# Mutating a nanobody against a PemK/MazF family toxin

The target is a type II toxin-antitoxin system PemK/MazF family toxin from Actinomycetota: MPHRAEIWWAEVPGDKVRPVLVLTRERFIVRLHSVLVAPVTSRVRGIPTEVELTEQDGLPRACAANLDNLFTLRRERLRERIALLPAVRMDEVCRAYRFAAGC

The starting binder is this nanobody: QVQLVESGGGLVQAGGSLRLSCVVSGSIGSEYRLGWYRQAPGKQRELVAAINSGGKIYYVDSVKGRFTISKDNAKKTVYLQMNSLKPEDTADYFCNLMLSFDYRDTVWGQGTQVTVSS

Co-folded model of the target and the binder:
Amino acid sequence: MPHRAEIWWAEVPGDKVRPVLVLTRERFIVRLHSVLVAPVTSRVRGIPTEVELTEQDGLPRACAANLDNLFTLRRERLRERIALLPAVRMDEVCRAYRFAAGC
Amino acid sequence: QVQLVESGGGLVQAGGSLRLSCVVSGSIGSEYRLGWYRQAPGKQRELVAAINSGGKIYYVDSVKGRFTISKDNAKKTVYLQMNSLKPEDTADYFCNLMLSFDYRDTVWGQGTQVTVSS
Repeated sequence: MPHRAEIWWAEVPGDKVRPVLVLTRERFIVRLHSVLVAPVTSRVRGIPTEVELTEQDGLPRACAANLDNLFTLRRERLRERIALLPAVRMDEVCRAYRFAAGC
Repeated sequence: QVQLVESGGGLVQAGGSLRLSCVVSGSIGSEYRLGWYRQAPGKQRELVAAINSGGKIYYVDSVKGRFTISKDNAKKTVYLQMNSLKPEDTADYFCNLMLSFDYRDTVWGQGTQVTVSS
């Protein structure tokens, strides 16, 4: 069962199994067939809609969550949990999302 | 083919110490992460400590100052020194090797049980 702020390896249609960050509000995850996710990639561009993540977040190397490229996945496509981000990091994620959405 | 073999688990009194070992067989290249996960009954498996090929280290907050991860490249072994053990540290401990992050390429050991009695 996935939870908000978790990073999972997920089956993305048309792509390889890749890491994603779960964004769906915690209370709704069990009720929804799909979850909102941001891709996580080692190709860091350094732009305001990325949140840089590091080994201190439990990741194997420097990488970034990309809030410009949000998408939904069926919950069953989340295969293996990698890490859980702390609340302070999720504040940064929310700020990057607000920038990406023009809020 | 890469294999991981853990050892060093057992029963220990609260406040005591254990040292877990994980021997890596096979070729692992120049970029990787070795880590220790644990799973208590009825709980999800959680990352406890990790060290990557560049020497960067992670600890979950609940073990900082008590657990130390290290590696010996000549012996292809990763260690977890566990001091000041608490009953809440009781779990199966699993060695994990991550060979890639941008797609899933990982190896798991079979686990070693740690039981901390009060």

The target's site includes a short helix (Glu55 to Asp57), the loop after it (Gly58 to Arg61), and strands carrying Trp9, Val17, Pro19, Cys63 and Arg79 to Leu84. The nanobody meets it with its framework and all three CDR loops. Numbering is sequential along each chain and follows no antibody scheme.

All structures and binding outcomes here come from a prediction model, and none has been measured. Each mutant is built on and compared with the template, the best design so far.

## Tyr58Gln and Tyr103Pro

The binder's Tyr58, in CDR2, rests on target Gln56, Asp57 and Gly58. Its Tyr103, in CDR3, grazes target Trp9 and Val17. Together, the mutations seem to enhance predicted affinity, and this mutant becomes the template.

The nanobody shifts. Gln58 hydrogen-bonds to the target backbone at Asp57 and Leu84 and packs on Ala83, while Pro103 settles against Trp9 and Val17. Binder Arg33 moves its backbone hydrogen bond from target Gly58 to Ile82. Glutamine's amide suits exposed backbone and proline's ring suits a nonpolar patch, so either could be helping.

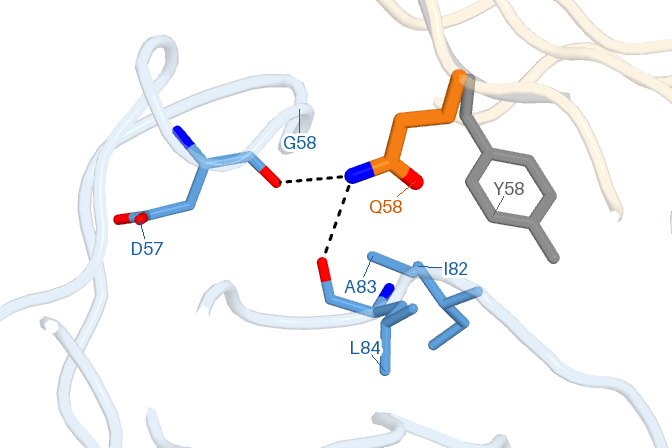
Tyr58Gln near target Asp57, Ala83 and Leu84, with the old binder laid onto the new pose, the old side chain gray, the new one orange and target residues blue. These views use one predicted model apiece and draw its polar contacts as dashes; only those that persist from model to model count as bonds in the text.

## Glu31Trp, Asn52Phe and Phe101Ile

Binder Glu31, in CDR1, forms a salt bridge with target Arg61 but sits near the like charge of Glu55. Asn52, in CDR2, hydrogen-bonds to the target backbone at Glu55 and Leu59. Phe101, in CDR3, fills a pocket lined by target Pro19, Leu59, Pro60, Arg61 and Cys63. We'd expect binding on par with the template's, so the template stays.

Trp31 lies on Arg61, Phe52 covers the target's Glu55 and loop, and Ile101 reaches target Val40 to Ser42. New packing may offset the lost polar bonds.

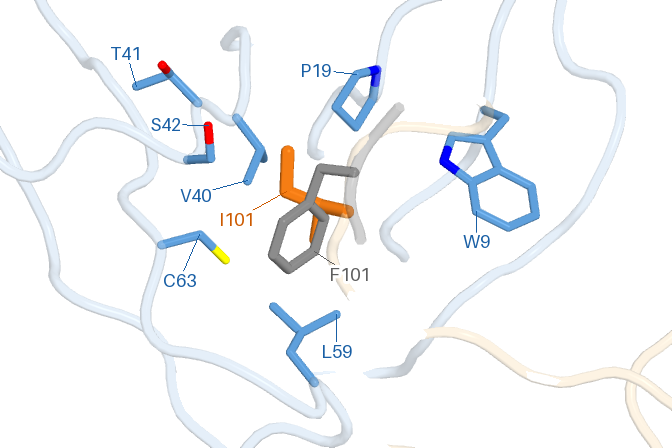
Phe101Ile among target Trp9, Pro19, Val40, Leu59 and Cys63.

## Tyr59Arg

Binder Tyr59, in CDR2, has no steady contact with the target. The mutant is predicted to keep the template's affinity and is not adopted. Arg59 finds no partner either, which probably explains the indifference.

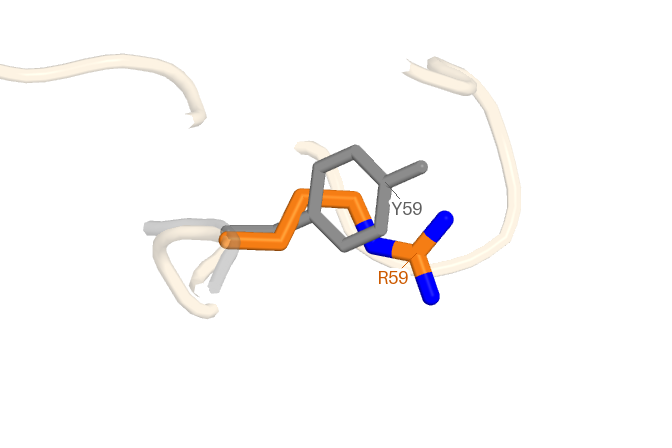
Tyr59Arg, with no target residue close enough to draw.

## Arg33Ile, Leu99Val and Phe101Leu

Binder Arg33, in CDR1, packs on target Pro60 and Ile82 and bonds to the latter's backbone. Leu99, in CDR3, brushes target Pro60 and Arg61, and Phe101 occupies its pocket. These mutations seem to diminish predicted affinity sharply.

The model finds no convincing placement for the mutant, leaving no contacts to explain the loss. We keep the template.

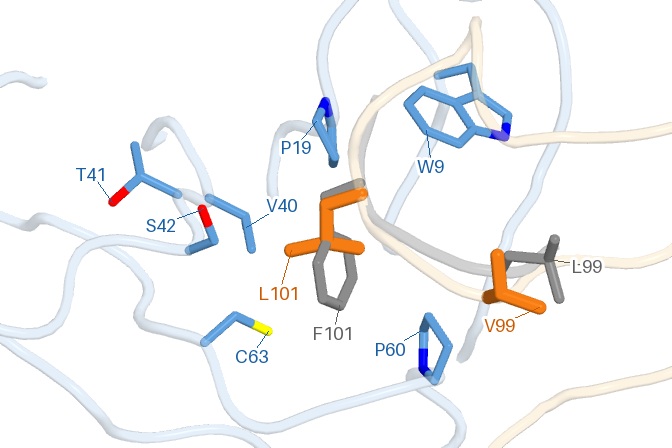
Phe101Leu and Leu99Val near target Trp9, Pro19, Pro60 and Cys63.

## Arg33Tyr and Leu99Tyr

Binder Arg33 and Leu99, both beside target Pro60, now become aromatic. We'd expect much weaker binding than the template's.

Again the placement is unreliable. The rings may crowd the target's loop, though neither is tested alone.

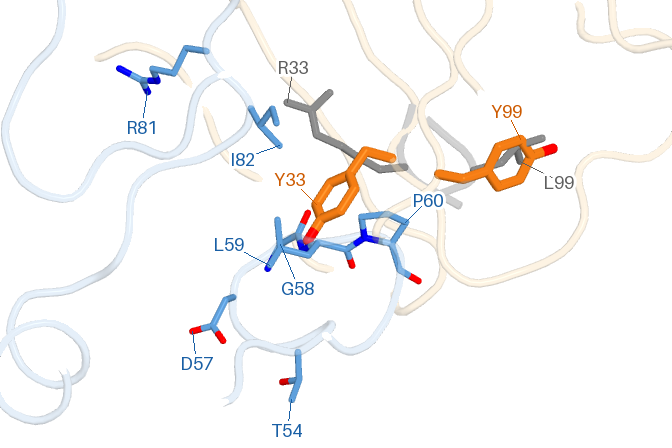
Arg33Tyr and Leu99Tyr laid onto the earlier pose, near target Leu59, Pro60 and Ile82.

## Gly54Val

Binder Gly54, in CDR2, has no side chain and no steady target contact. The mutant is predicted to gain a great deal of affinity and becomes the template.

Val54 packs on target Glu55. Binder Asn52 adds contact with target Gly58, although Gln58 loses its bond to target Asp57. Glutamate has a nonpolar stem beneath its charge, and valine probably benefits from covering it.

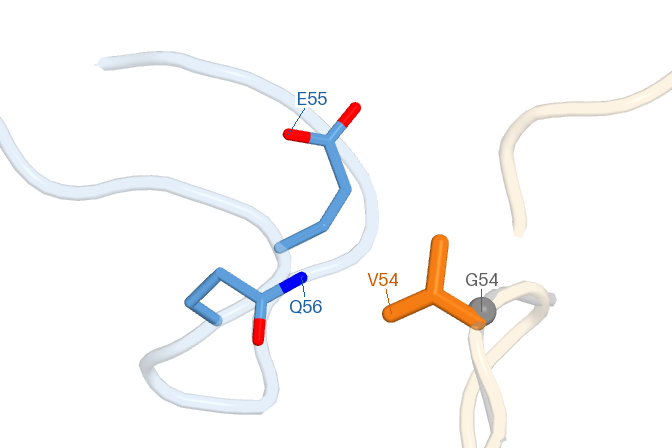
Gly54Val beside target Glu55 and Gln56.

## Val54Asn and Gln58Trp

Binder Val54 leans on target Glu55, while Gln58 touches target Ala83 and bonds to the Leu84 backbone. Replacing both seems to cut predicted affinity severely.

No dependable complex emerges. Asparagine may be too polar to stand in for valine, or tryptophan too bulky for glutamine's place.

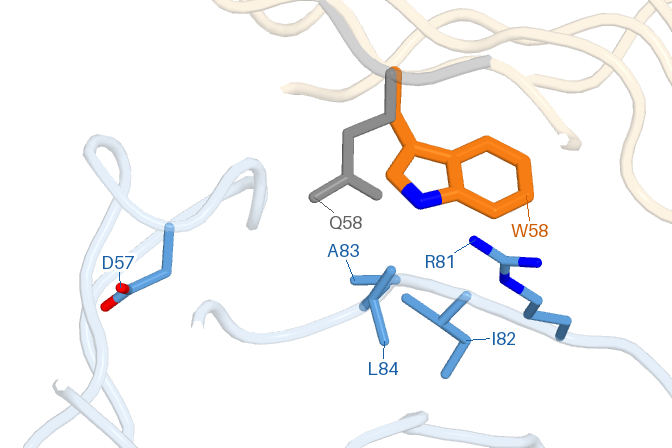
Gln58Trp laid onto the earlier pose, near target Asp57, Ala83 and Leu84.

## Asp102Ser

Binder Asp102, in CDR3, only skims target Trp9. We'd expect this mutant to bind about as well as the template, which stays.

Ser102 skims the same residue, suggesting that the negative charge contributes little here.

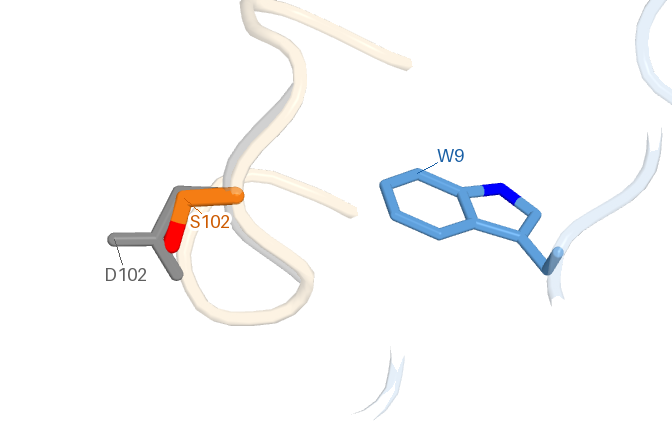
Asp102Ser beside target Trp9.

## Glu31Ile and Arg33Trp

Binder Glu31 pairs with target Arg61, and Arg33 reaches across target Pro60 to Ile82. The mutant is predicted to lose much of its affinity.

Its position on the target is uncertain. An earlier mutant tolerated losing the Glu31 salt bridge, so suspicion falls more on the bulk of Trp33.

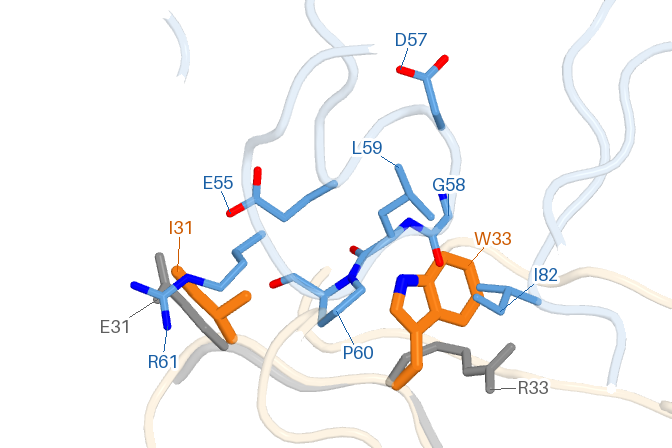
Arg33Trp and Glu31Ile laid onto the earlier pose, near target Pro60, Arg61 and Ile82.

## Glu31Tyr, Tyr32Trp and Asn52Thr

Next to the binder's salt-bridging Glu31, Tyr32 lightly touches target Pro60. Asn52 holds the target backbone at Glu55 and Leu59. This combination seems to lower predicted affinity greatly.

The model cannot place the mutant with confidence. Threonine may be too short either to bond like asparagine or to pack like phenylalanine, but the new aromatics could also be responsible.

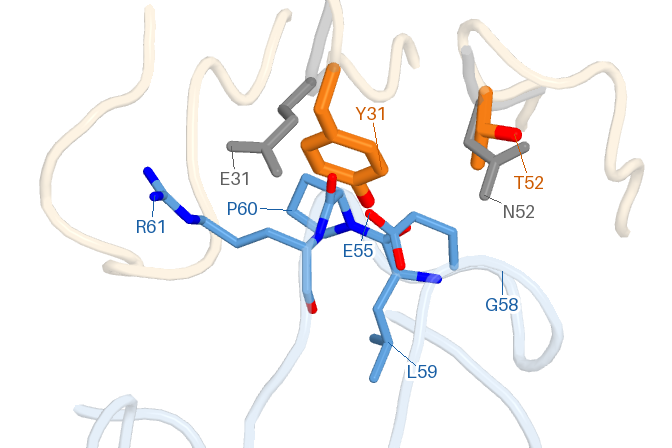
Glu31Tyr and Asn52Thr laid onto the earlier pose, near target Glu55, Leu59 and Arg61.

## Tyr32Phe, Arg33His and Phe101Tyr

Binder Tyr32 and Arg33 both meet target Pro60, and Phe101 sits between target Pro19 and Cys63. We'd expect far weaker binding than the template's.

Yet Phe32 and His33 preserve the old contacts, and Tyr101 adds a hydrogen bond to the target's Arg61 backbone while letting go of Leu59. The contacts don't account for so large a drop.

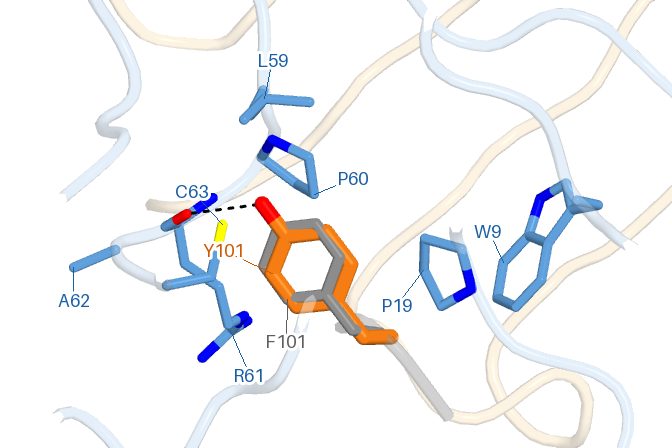
Phe101Tyr among target Pro19, Pro60, Arg61 and Cys63.

## Glu31Asp, Asn52Thr and Leu99Tyr

Binder Glu31, Asn52 and Leu99 all contact the target stretch from Glu55 to Arg61. The mutant is predicted to lose affinity heavily.

There is no trustworthy pose to inspect. Thr52 and Tyr99 have each appeared in another large loss, so both remain suspects.

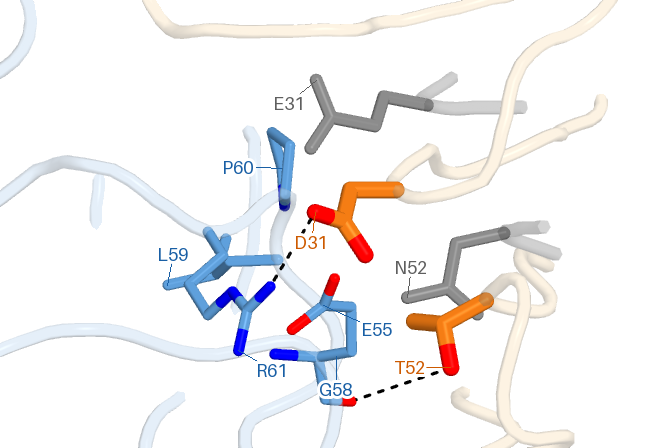
Asn52Thr and Glu31Asp near target Glu55, Leu59 and Arg61.

## Tyr32Phe and Ser100Arg

Binder Tyr32 grazes target Pro60, and Ser100, in CDR3, lies just within reach of target Trp9, Pro60 and Arg61. The pair seems to reduce predicted affinity steeply.

Arg100 presses against target Arg61, and binder Phe101 loses contact with that residue. Repulsion between the arginines may contribute, though Phe32 has now featured in two large losses.

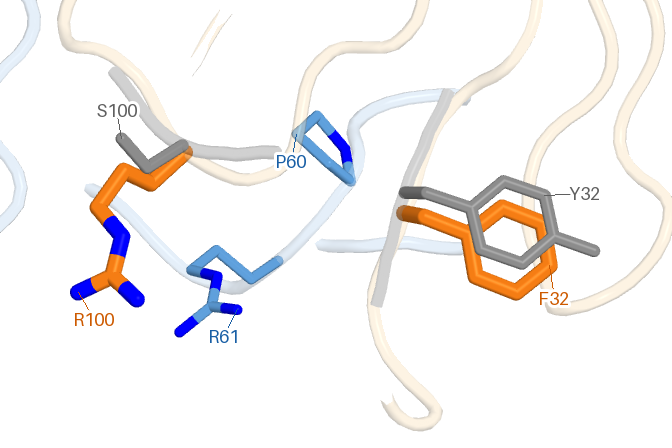
Ser100Arg and Tyr32Phe near target Pro60 and Arg61.

## Arg33Ile and Phe101Leu

Binder Arg33 bonds to the target's Ile82 backbone, and Phe101 fills the pocket by target Pro19. We'd expect binding similar to the template's, and we keep the template.

Ile33 packs on target Leu59 and Pro60, and Leu101 on Pro19, Pro60 and Cys63. Binder Gln58 gains hydrogen bonds to target Arg81 and Ile82, perhaps compensating for the arginine's. This pair fared badly alongside Leu99Val, which points to position 99, although that earlier template also lacked Val54.

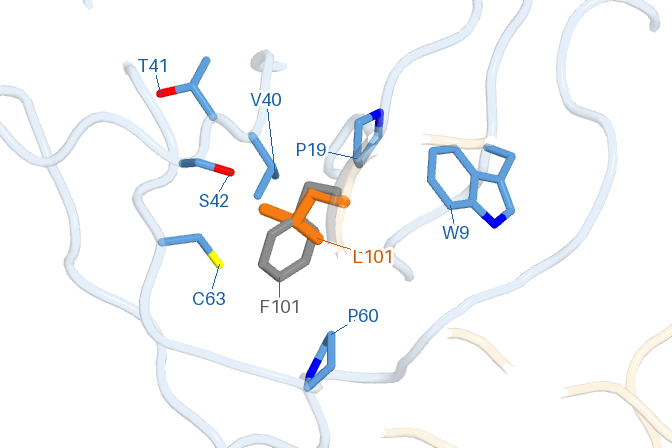
Phe101Leu among target Trp9, Pro19, Pro60 and Cys63.

## Phe101Leu and Asp102Glu

Binder Phe101 spans the pocket from target Pro19 to Arg61, while Asp102 brushes target Trp9. The mutant is predicted to retain the template's affinity and is not carried forward.

Leu101 packs on Pro19 and Cys63, Glu102 remains peripheral, and the binder's Leu99 backbone gains a hydrogen bond to target Arg61. The pocket apparently does not require an aromatic ring.

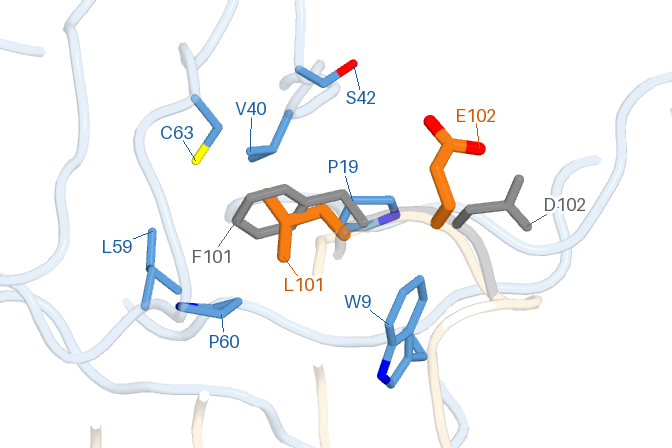
Phe101Leu and Asp102Glu near target Trp9, Pro19, Ser42 and Cys63.

## Tyr32Arg, Leu99Met and Ser100Arg

Binder Tyr32, Leu99 and Ser100 each make light contact with target Pro60, and the latter two also with Arg61. The mutations seem to diminish predicted affinity drastically.

The model settles on no clear pose. Extra positive charge near Arg61 is one possible cause, and disturbed binder loops are another.

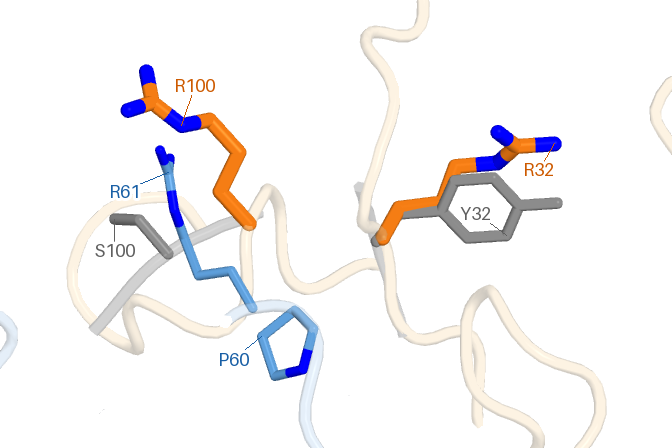
Ser100Arg and Tyr32Arg laid onto the earlier pose, near target Pro60 and Arg61.

## Ser100Gly

Binder Ser100 has only glancing contact with target Trp9, Pro60 and Arg61. We'd expect binding to be much weaker than the template's.

The mutant has no reliable pose, and such slight contacts don't explain why. Glycine may loosen CDR3 in this particular template.

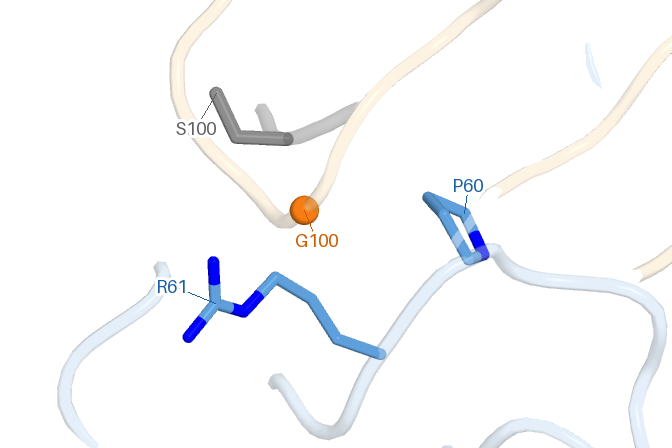
Ser100Gly laid onto the earlier pose, near target Pro60 and Arg61.

## Glu31Ser, Phe101Leu and Thr106Val

Binder Glu31 sits between target Arg61 and Glu55, Phe101 is in the pocket, and Thr106, in CDR3, just reaches target Trp9. The mutant is predicted to gain affinity and becomes the template.

Ser31 gives up both the salt bridge and the like-charge encounter. Leu101 packs on target Pro19 and Cys63, and the binder's Leu99 backbone again bonds to Arg61. Val106 packs on Trp9, plausibly because a methyl suits that ring better than a hydroxyl. No single mutation can be given the credit.

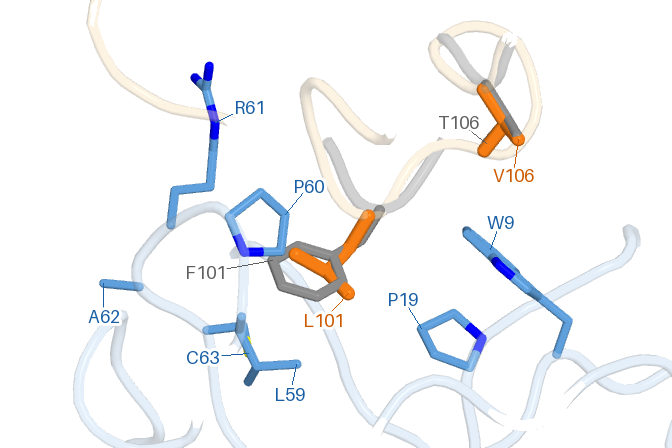
Phe101Leu and Thr106Val near target Trp9, Pro19 and Cys63.

## Arg33Val and Ser100Gly

Binder Arg33 packs on target Pro60 and bonds to the Ile82 backbone, while Ser100 skirts target Trp9, Pro60 and Arg61. The pair seems to leave predicted affinity intact, and the template stands.

Val33 packs on target Leu59 and Pro60, Gly100 keeps its light contacts, and binder Asp102 gains a salt bridge with target Lys16. The cost of Gly100 thus appears to depend on the surrounding sequence.

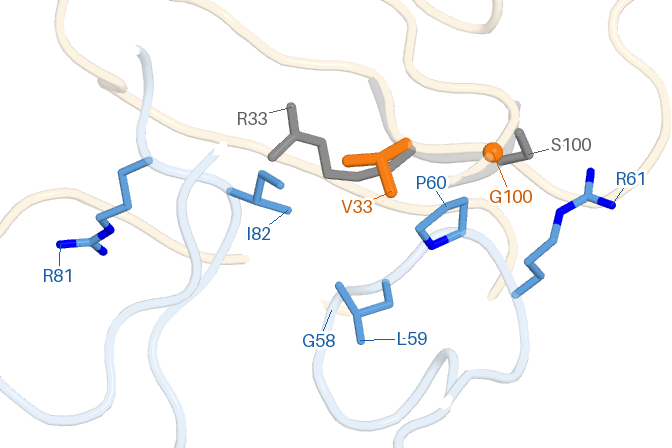
Arg33Val and Ser100Gly near target Leu59, Pro60, Arg61 and Ile82.

## What this target wants from a binder

The best design carries Glu31Ser, Gly54Val, Tyr58Gln, Phe101Leu, Tyr103Pro and Thr106Val: QVQLVESGGGLVQAGGSLRLSCVVSGSIGSSYRLGWYRQAPGKQRELVAAINSVGKIQYVDSVKGRFTISKDNAKKTVYLQMNSLKPEDTADYFCNLMLSLDPRDVVWGQGTQVTVSS

It is predicted to bind far better than the starting nanobody, with a confidently modelled interface.

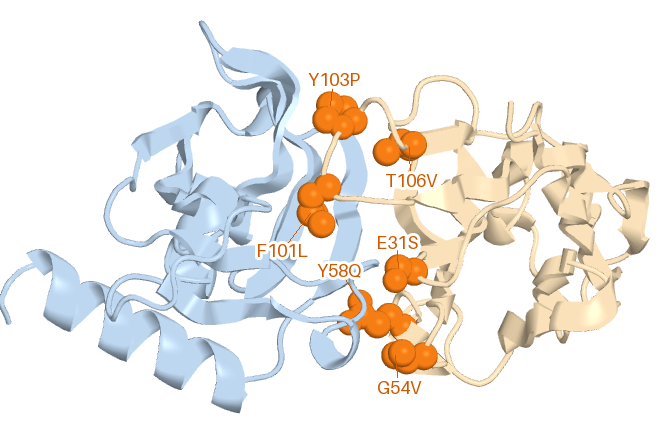
The final complex, with the target pale blue, the binder pale orange and side chains that differ from the start as orange spheres.

The predictions favor nonpolar side chains in CDR3: Met98, Pro103 and Val106 around target Trp9, and leucine or a similar residue at 101 against target Pro19 and Cys63. In CDR2, they favor Val54 on target Glu55, the clearest single gain, with the amides of Asn52 and Gln58 bonding to target backbone. Binder Arg33 covers target Pro60 and bonds to Ile82, though isoleucine or valine can serve in combination with other mutations. Framework residues Tyr37, Gln44, Arg45, Leu47 and Trp108, never varied here, hold target Leu78 to Arg81.

Binder positions 59 and 102 look permissive, and position 31 needs no salt bridge. The predictions argue against aromatic rings at 33, threonine at 52, arginine at 100 and replacing Tyr32 or Leu99, although all of these were tested only alongside other mutations. Serine is the safer choice at 100, where even a light contact can hide a sensitive position.